Designing a nanobody against a streptococcal BglG-family antiterminator

A protein surface that mixes oily side chains, charged groups and exposed backbone poses a chemical problem: a binder must cover the nonpolar parts while compensating any polar group it strips of water. Our site is such a surface, on the BglG-family transcriptional antiterminator of the lichenan operon from Streptococcus.

The target sequence, which may be one domain of the protein: MIGYYEINDEKLKGIDFIVSSIDLSNLIFNIPVFTVSVFLTDEELQEIKHGISHLNTSTSLRKMEDETSELSVREVFDDYFSKEAFFILSNVSKDEVLRKLVKSISKHENDQFEKRMLDMMKQREAMSSIVFGEHIAVPHPMKVVGSKHHFAVALIQDELLWDDQYPSIKIVFLMSMSIHENDGLPELTSAIVDLVDEPDLQEQMLACQSFEEFRTLFFKIKER

The starting nanobody: DVQLVESGGGSVQAGGSLRLSCAASGKIRSSYAMGWFRQAPGKEREGVAAGDRFQQYTYYADSVKGRFTVSLDNAENTVYLQMNSLKPEDTALYYCAAVRNFLYLDINPNNVAYWGQGTQVTVSS

Modelled complex:
């Protein structure tokens, strides 16, 4: 994966195509560039597949198509969530939570990852709310920053002031997306939003004392 | 277990307006978008407009941008389609739909969890 400011000829060696949330066509014209949303839609995927077919790279495309089967939350949760990116917190500010969550997923990222994530998350929130319902915040970047898909979770034991409109955030799901395969990611993201419909599950999650308790309750969102 | 019931269809002269309503009986997941598809005689069913209950994402087909407005009333579990400046080519059977996962909003019939029965809109010259 290549960040916008890291593009050069050496990093492009051996790359047959580029998928980016930024229009790079002015910078790179020897290789097909597909400009996409942060969340890759089926239409965008089909456009990439169509454009790539003219490059005679069918083996990789066929593998992508075969891997787009439906996957359940149980099958993919552990690929994207981890104990190391899970926290039960009190007496924290919005900035403190965001920095803690970003740091928890930075282990294998470059030195600029944390700053770029925070900057891109700020840009995304400037466009529209990232709060679902009254108590669940889902911060995520405007552009792909990270090298892999990753979630980090904070359960807030008291009240977290997000802004004037949302004075009591209780659960924060930080999402870091990459350009890699998103197998099962739609199911995870829809579960996060569907948690708004489950006040009893929210209450049970806030009483959790471990990642394993949280994990078990998360599975119940789609199985109810 | 979920049923979508459309109303508000009818006949109108070109340039006129109609407002479609769709009430959901049952629980619609918060991750679903609510919206409208249409199917003219001899044509494929196509997406028209959709939005999420948090008003963070919307979709409009190019052919209806600026003329149609989708809106949701969460308290009444109802989605609306305000159709203005209607044209004869807007004549179709309009279906209410619950579309899976508004974060990956893909207005494709294959991504629809629930369909309404449809309401006819006829626009005469």
């Amino acid at each position: 994966m290549i960040g916008y400011y890291e593009i050069n000829d050496e990093k492009l060696k051996g790359i047959d195509f580029i998928v980016s949330s930024i229009d790079l066509s002015n910078l790179i014209f020897n290789i097909p560039v597909f400009t996409v949303s942060v969340f890759l839609t089926d239409e965008e995927l089909q456009e990439i597949k169509h454009g790539i077919s003219h490059l005679n790279t069918s083996t990789s495309l066929r593998k992508m198509e075969d891997e787009t089967s439906e996957l359940s939350v149980r099958e993919v949760f552990d690929d994207y969530f981890s104990k190391e990116a899970f926290f039960i917190l009190s007496n924290v500010s919005k900035d403190e939570v965001l920095r803690k969550l970003v740091k928890s997923i930075s282990k294998h990222e470059n030195d600029q990852f944390e700053k770029r994530m925070l900057d891109m998350m700020k840009q995304r929130e400037a466009m529209s709310s990232i709060v679902f319902g009254e108590h669940i915040a889902v911060p995520h970047p405007m552009k792909v920053v990270g090298s892999k898909h990753h979630f980090a979770v904070a359960l807030i034991q008291d009240e977290l002031l997000w802004d004037d409109q949302y004075p009591s955030i209780k659960i924060v799901f930080l999402m870091s997306m990459s350009i890699h395969e998103n197998d099962g990611l739609p199911e995870l993201t829809s579960a996060i939003v569907d948690l708004v419909d489950e006040p009893d599950l929210q209450e049970q999650m806030l009483a959790c004392q471990s990642f394993e308790e949280f994990r078990t309750l998360f599975f119940k969102i789609k199985e109810r | 277990d979920v049923q979508l019931v459309e109303s508000g269809g009818g006949s109108v002269q070109a340039g006129g307006s109609l407002r479609l309503s769709c009430a959901a009986s049952g629980k619609i997941r918060s991750s679903y978008a609510m919206g409208w598809f249409r199917q003219a005689p001899g044509k494929e069913r196509e997406g028209v407009a959709a939005g999420d209950r948090f008003q963070q994402y919307t979709y409009y087909a190019d052919s209806v941008k600026g003329r149609f407005t989708v809106s949701l009333d969460n308290a009444e579990n109802t989605v609306y389609l305000q159709m203005n400046s209607l044209k004869p080519e807007d004549t179709a059977l309009y279906y209410c739909a619950a579309v899976r996962n508004f974060l990956y909003l893909d207005i494709n019939p294959n991504n629809v969890a629930y369909w309404g029965q449809g309401t006819q809109v006829t626009v005469s010259s």

Every structure and every effect on binding here is computed, not measured. Residues are numbered sequentially along each chain, not by an antibody scheme. Each step modifies the template, meaning the best design so far, within its binding loops CDR1, CDR2 and CDR3.

1. We change serine 30 to threonine in CDR1. The serine hydrogen-bonds to target Asp197 through its side chain, and to Asp194 and Asp197 through its backbone. This variant is predicted to be a far weaker binder than the template and is discarded. No reliable pose emerges; perhaps the added methyl group crowds a closely fitted position.

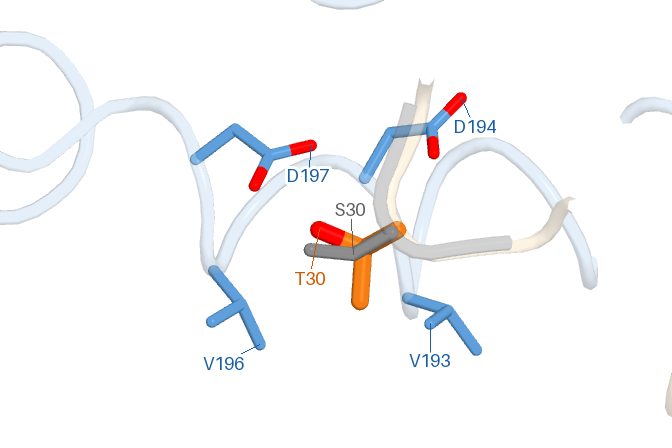
Serine 30 to threonine, with the old side chain in gray, the new one in orange, and target Val193, Asp194, Val196 and Asp197 in blue. The close-ups each come from a single predicted structure, whose polar contacts are dashed; the text follows the consensus of the predictions, so the two can differ.

2. Next is arginine 29 to glutamate in CDR1. The arginine forms a salt bridge with target Asp194 but also lies near the positive target Lys222. Basically, the replacement pushes predicted binding sharply downward, so the arginine stays. The complex cannot be modelled with confidence. Setting an acid beside target Asp194 probably costs more than any attraction to Lys222 repays.

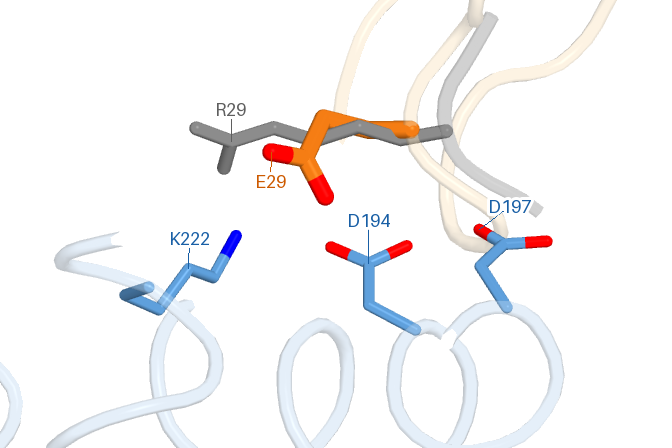
Arginine 29 to glutamate, beside target Asp194, Asp197 and Lys222.

3. In CDR3 we change tyrosine 104 to asparagine and aspartate 106 to leucine. The tyrosine rests on target Leu185, Pro186 and Thr189, while the aspartate has no stable partner. In the model, the variant looks like neither a better nor a worse binder than the template, which we keep. The pose shifts, and neither new residue holds on to the target, suggesting that the tyrosine ring is dispensable.

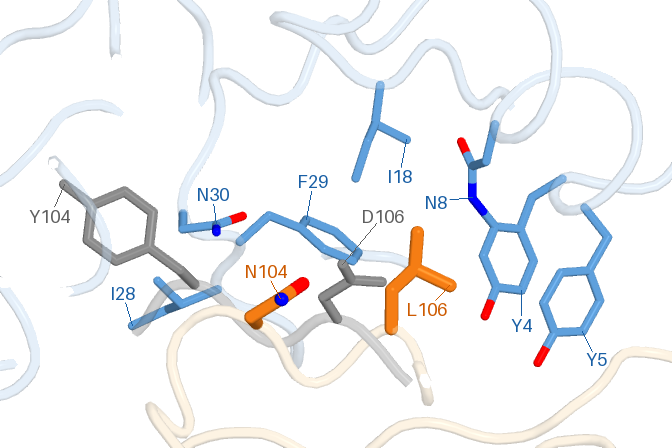
Tyrosine 104 to asparagine and aspartate 106 to leucine, with target residues including Tyr4, Tyr5 and Phe29.

4. We try phenylalanine 54 to methionine in CDR2 with leucine 103 to phenylalanine in CDR3. The original ring lies against target Phe132, Val193 and Val196, and the leucine against target Thr189 and Val193. Binding drops steeply, per the model, and the template stands. There is no trustworthy pose, and either the lost ring at 54 or the added bulk at 103 could be responsible.

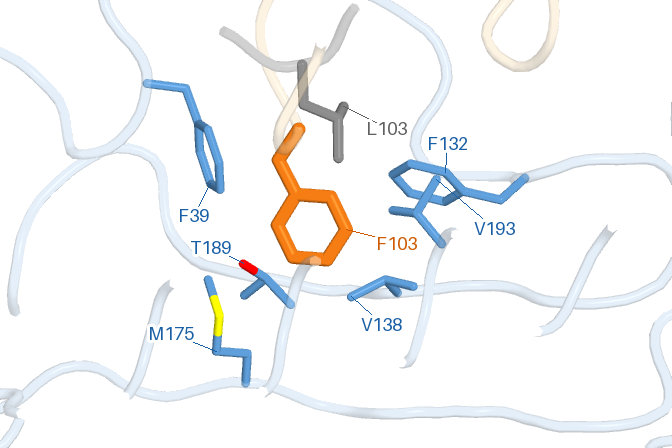
Leucine 103 to phenylalanine, with target residues including Phe132, Met175, Thr189 and Val193.

5. Now phenylalanine 54 to leucine is paired with aspartate 106 to valine. Of the old residues, only the phenylalanine steadily touches the target, on the same hydrophobic patch. The variant is computed to be a much weaker binder and is set aside. Its placement is uncertain. With step 4, this hints that the patch prefers an aromatic ring, although neither step isolates position 54.

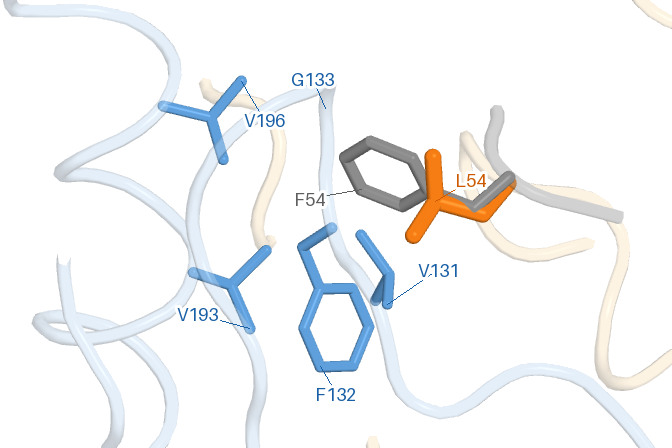
Phenylalanine 54 to leucine, near target Phe132, Val193 and Val196.

6. We change tyrosine 57 to glutamate in CDR2, where the tyrosine only grazes target Arg124 and His140. This pushes modelled binding far downward, so the tyrosine remains. No dependable pose is found, and such light contacts do not explain so large a loss.

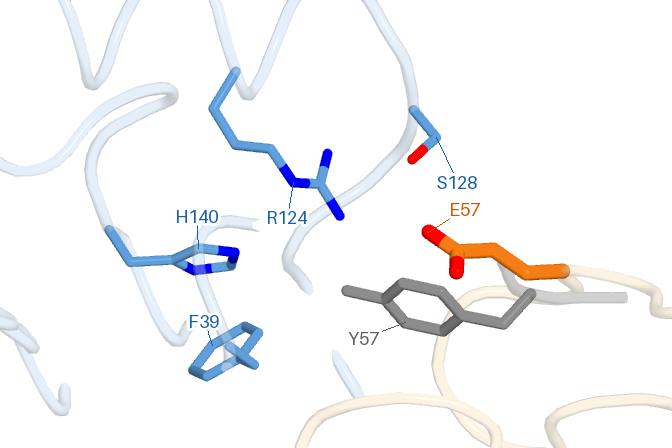
Tyrosine 57 to glutamate, with target Phe39, Arg124, Ser128 and His140.

7. Here we combine glutamine 56 to asparagine in CDR2 with leucine 105 to glutamine in CDR3. The old glutamine hydrogen-bonds to the backbone of target Ser129 and Val131 and touches Ser129 and Phe132; the leucine makes no lasting contact. In the prediction, the variant looks like a far better binder and becomes the template. Binder Asn56 keeps those hydrogen bonds, and its own backbone now bonds to target Arg124 and Ser128. As the pose shifts, binder Phe54 reaches target Gly133 and binder Tyr57 meets target Phe132, while binder Asn101 loses its bond to target Pro186. The shorter amide plausibly draws CDR2 closer, though position 105 may also contribute.

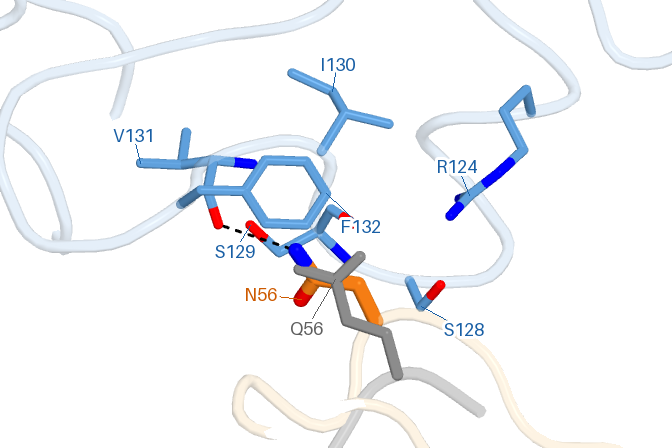
Glutamine 56 to asparagine, with target Arg124 and the loop from Ser128 to Phe132.

8. We try serine 31 to alanine in CDR1. This serine hydrogen-bonds to target Ser190 and Asp194 and sits against Val193. Predicted binding falls heavily, and the serine is retained. The model cannot settle on a pose. Since alanine lacks only the hydroxyl, that group's hydrogen bonds are the likely loss.

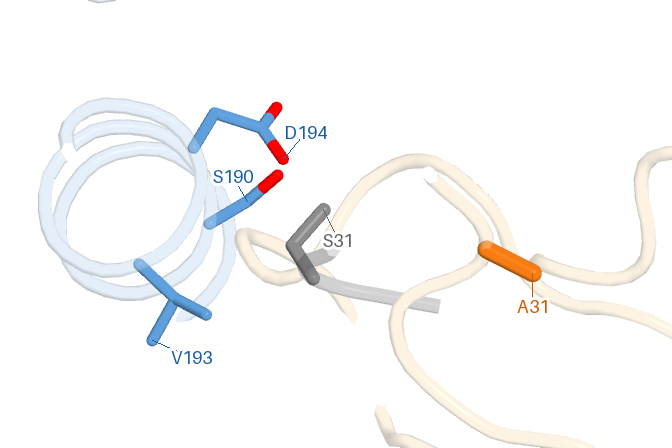
Serine 31 to alanine, beside target Ser190, Val193 and Asp194.

9. Next door, we change serine 30 to alanine. In the current template, this serine touches target Val193 and bonds to Asp197 through both side chain and backbone. The variant is predicted to be a stronger binder and is carried forward. Binder Ala30 still touches target Val193, but its backbone now bonds to Asp194, and binder Leu103 gains contact with target Val193. A small nonpolar group may fit beside the valine better than serine's hydroxyl or threonine's branch.

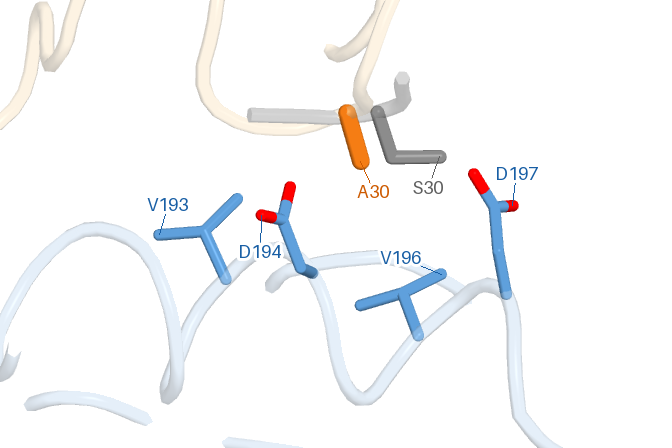
Serine 30 to alanine, with target Val193, Asp194, Val196 and Asp197.

10. We change phenylalanine 54 to proline, replacing the ring that covers target Phe132, Gly133, Val193 and Val196. Basically, this drives computed binding far downward, and the template is unchanged. No convincing complex results. Proline offers less surface and restricts the backbone, so it may both uncover the patch and distort CDR2.

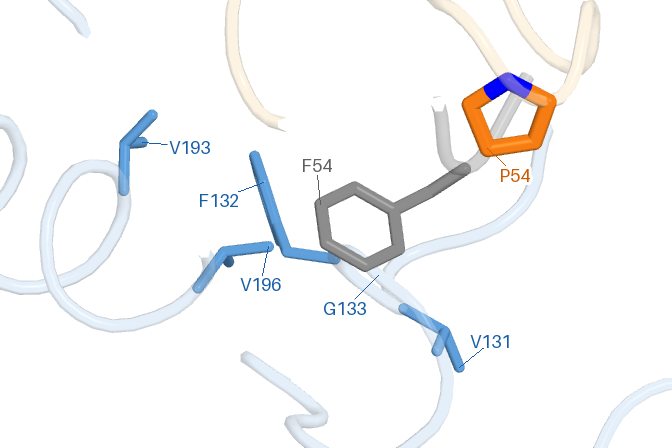
Phenylalanine 54 to proline, near target Phe132, Gly133, Val193 and Val196.

11. This step joins serine 31 to glutamine, leucine 103 to asparagine and tyrosine 104 to glutamine. On the target, the serine bonds to Asp194, the leucine touches Met175 and Val193, and the tyrosine spreads over Met177, Leu185, Pro186 and Thr189 while bonding to Asn182. As modelled, the variant looks like a far worse binder and is dropped. It has no credible pose. Losing the serine hydroxyl could suffice, as step 8 suggests, but reduced hydrophobic packing in CDR3 may add to it.

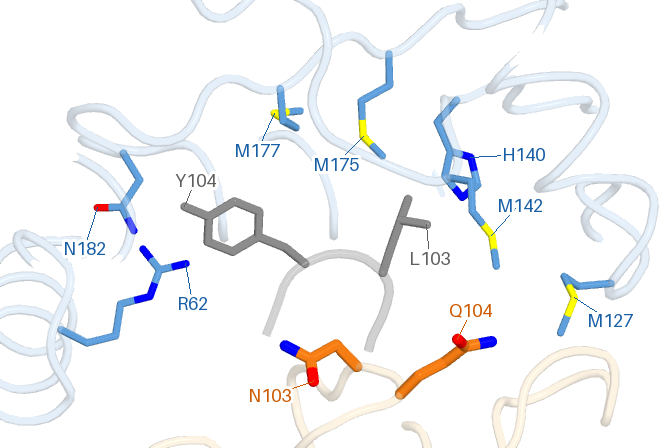
Tyrosine 104 to glutamine and leucine 103 to asparagine, with target residues including Met175, Met177 and Asn182.

12. We try arginine 29 to histidine, asparagine 56 to lysine and tyrosine 104 to phenylalanine. The old residues supply, respectively, the salt bridge to target Asp194, hydrogen bonds to the target loop around Ser129, and a hydrogen bond to target Asn182. Binding plunges, per the model, so none is kept. The pose is unresolved. Each replacement could disrupt a polar contact, and their effects cannot be separated.

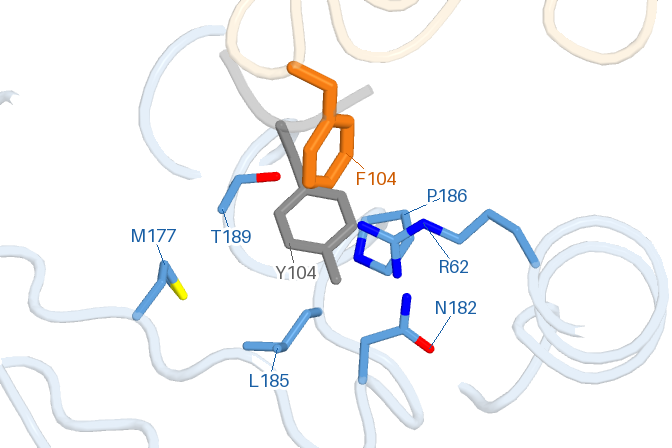
Tyrosine 104 to phenylalanine, near target Asn182, Leu185, Pro186 and Thr189.

13. Within CDR2 we change arginine 53 to lysine and asparagine 56 to arginine. The old arginine forms a salt bridge with target Asp197, and the asparagine bonds to the backbone of target Ser129 and Val131. The variant is expected to be a much weaker binder, and the template stays. In a shifted pose, binder Lys53 has no steady partner. Binder Arg56 reaches target Tyr166 but lacks the bonds to Arg124 and Ser129, and binder Tyr57 and Leu103 lose packing contacts. Both the missing salt bridge and the long side chain at 56 may unseat the nanobody.

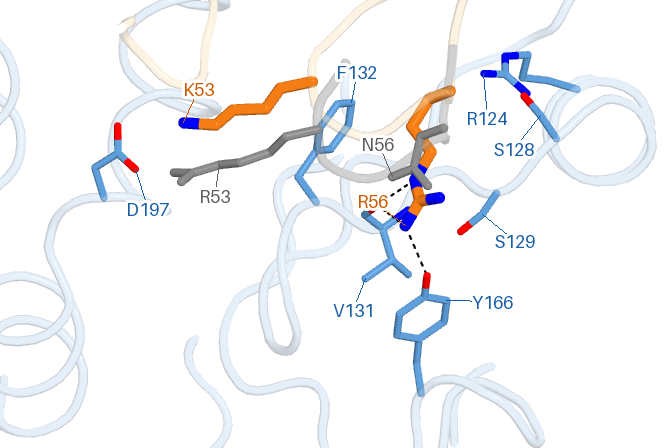
Asparagine 56 to arginine and arginine 53 to lysine, with target residues including Ser129, Val131, Tyr166 and Asp197.

14. We combine phenylalanine 54 to tryptophan, tyrosine 104 to threonine and glutamine 105 to serine. The phenylalanine covers the hydrophobic patch, the tyrosine lies across target Leu185 and its neighbours, and the glutamine touches target Pro186. Together, the replacements push predicted binding upward, giving a new template. Binder Trp54 covers the same patch, Thr104 touches target Leu185 and hydrogen-bonds to Thr189, and binder Ser105 only brushes target Pro186. Binder Tyr57 loses a bond to target Arg124, and binder Leu103 leaves target Val193. The broader ring and new hydrogen bond may outweigh these losses, but no single replacement can claim the gain.

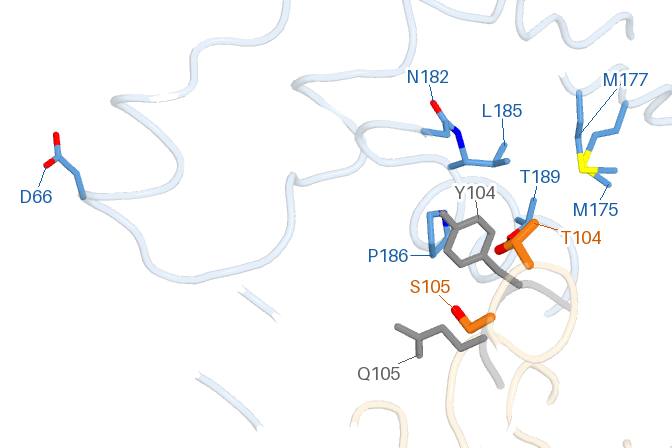
Tyrosine 104 to threonine and glutamine 105 to serine, near target Leu185, Pro186 and Thr189.

15. We change alanine 30 to serine and tryptophan 54 to phenylalanine. Both old residues touch target Val193, and the alanine backbone bonds to target Asp194. By prediction, the variant looks like a worse binder than the template and is not adopted. The pose shifts: binder Ser30 bonds to target Asp197, binder Lys27 loses its salt bridge to that residue, and binder Phe54 misses target Val193. Step 9 already favors alanine at 30, so the ring's share remains uncertain.

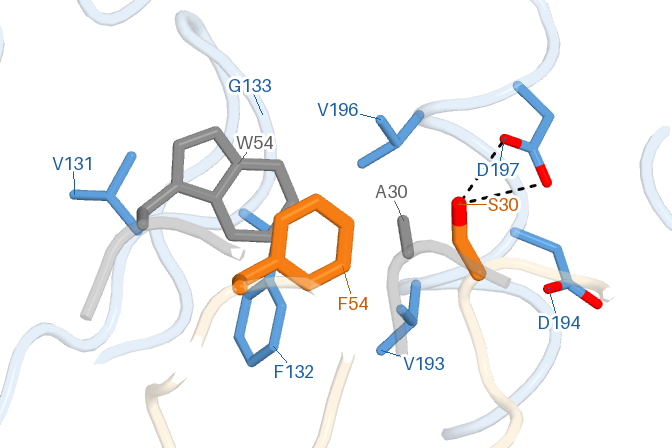
Tryptophan 54 to phenylalanine and alanine 30 to serine, near target Phe132, Val193, Asp194 and Asp197.

The best design comes from step 14 and is predicted to bind far better than the start, with a confidently modelled interface. It carries Ala30, Trp54, Asn56, Thr104 and Ser105.

Its sequence: DVQLVESGGGSVQAGGSLRLSCAASGKIRASYAMGWFRQAPGKEREGVAAGDRWQNYTYYADSVKGRFTVSLDNAENTVYLQMNSLKPEDTALYYCAAVRNFLTSDINPNNVAYWGQGTQVTVSS

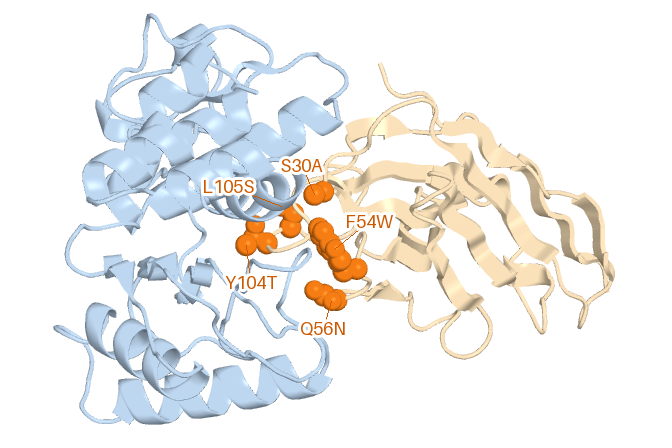
The final complex, with the target in pale blue, the binder in pale orange and side chains that differ from the start as orange spheres.

What does this target want from a binder? The predictions favor an aromatic ring at binder position 54, over target Phe132, Gly133, Val193 and Val196, with binder Phe102 and Leu103 extending the nonpolar cover. Along the target loop at Ser129 and Val131, they favor a short amide at binder position 56, with tyrosine beside it at 57. Facing the target's acidic Asp194 and Asp197, the preferred design has alanine at 30, a serine hydroxyl at 31 and positive charges at 27, 29 and 53. Binder position 104 appears more tolerant, and threonine serves there.

The predictions argue against glutamate at binder positions 29 or 57, threonine at 30, alanine at 31 and proline at 54. Less certainly, because they were tried only in combination, they also argue against aliphatic side chains at 54, long basic ones at 56, and phenylalanine or asparagine at 103.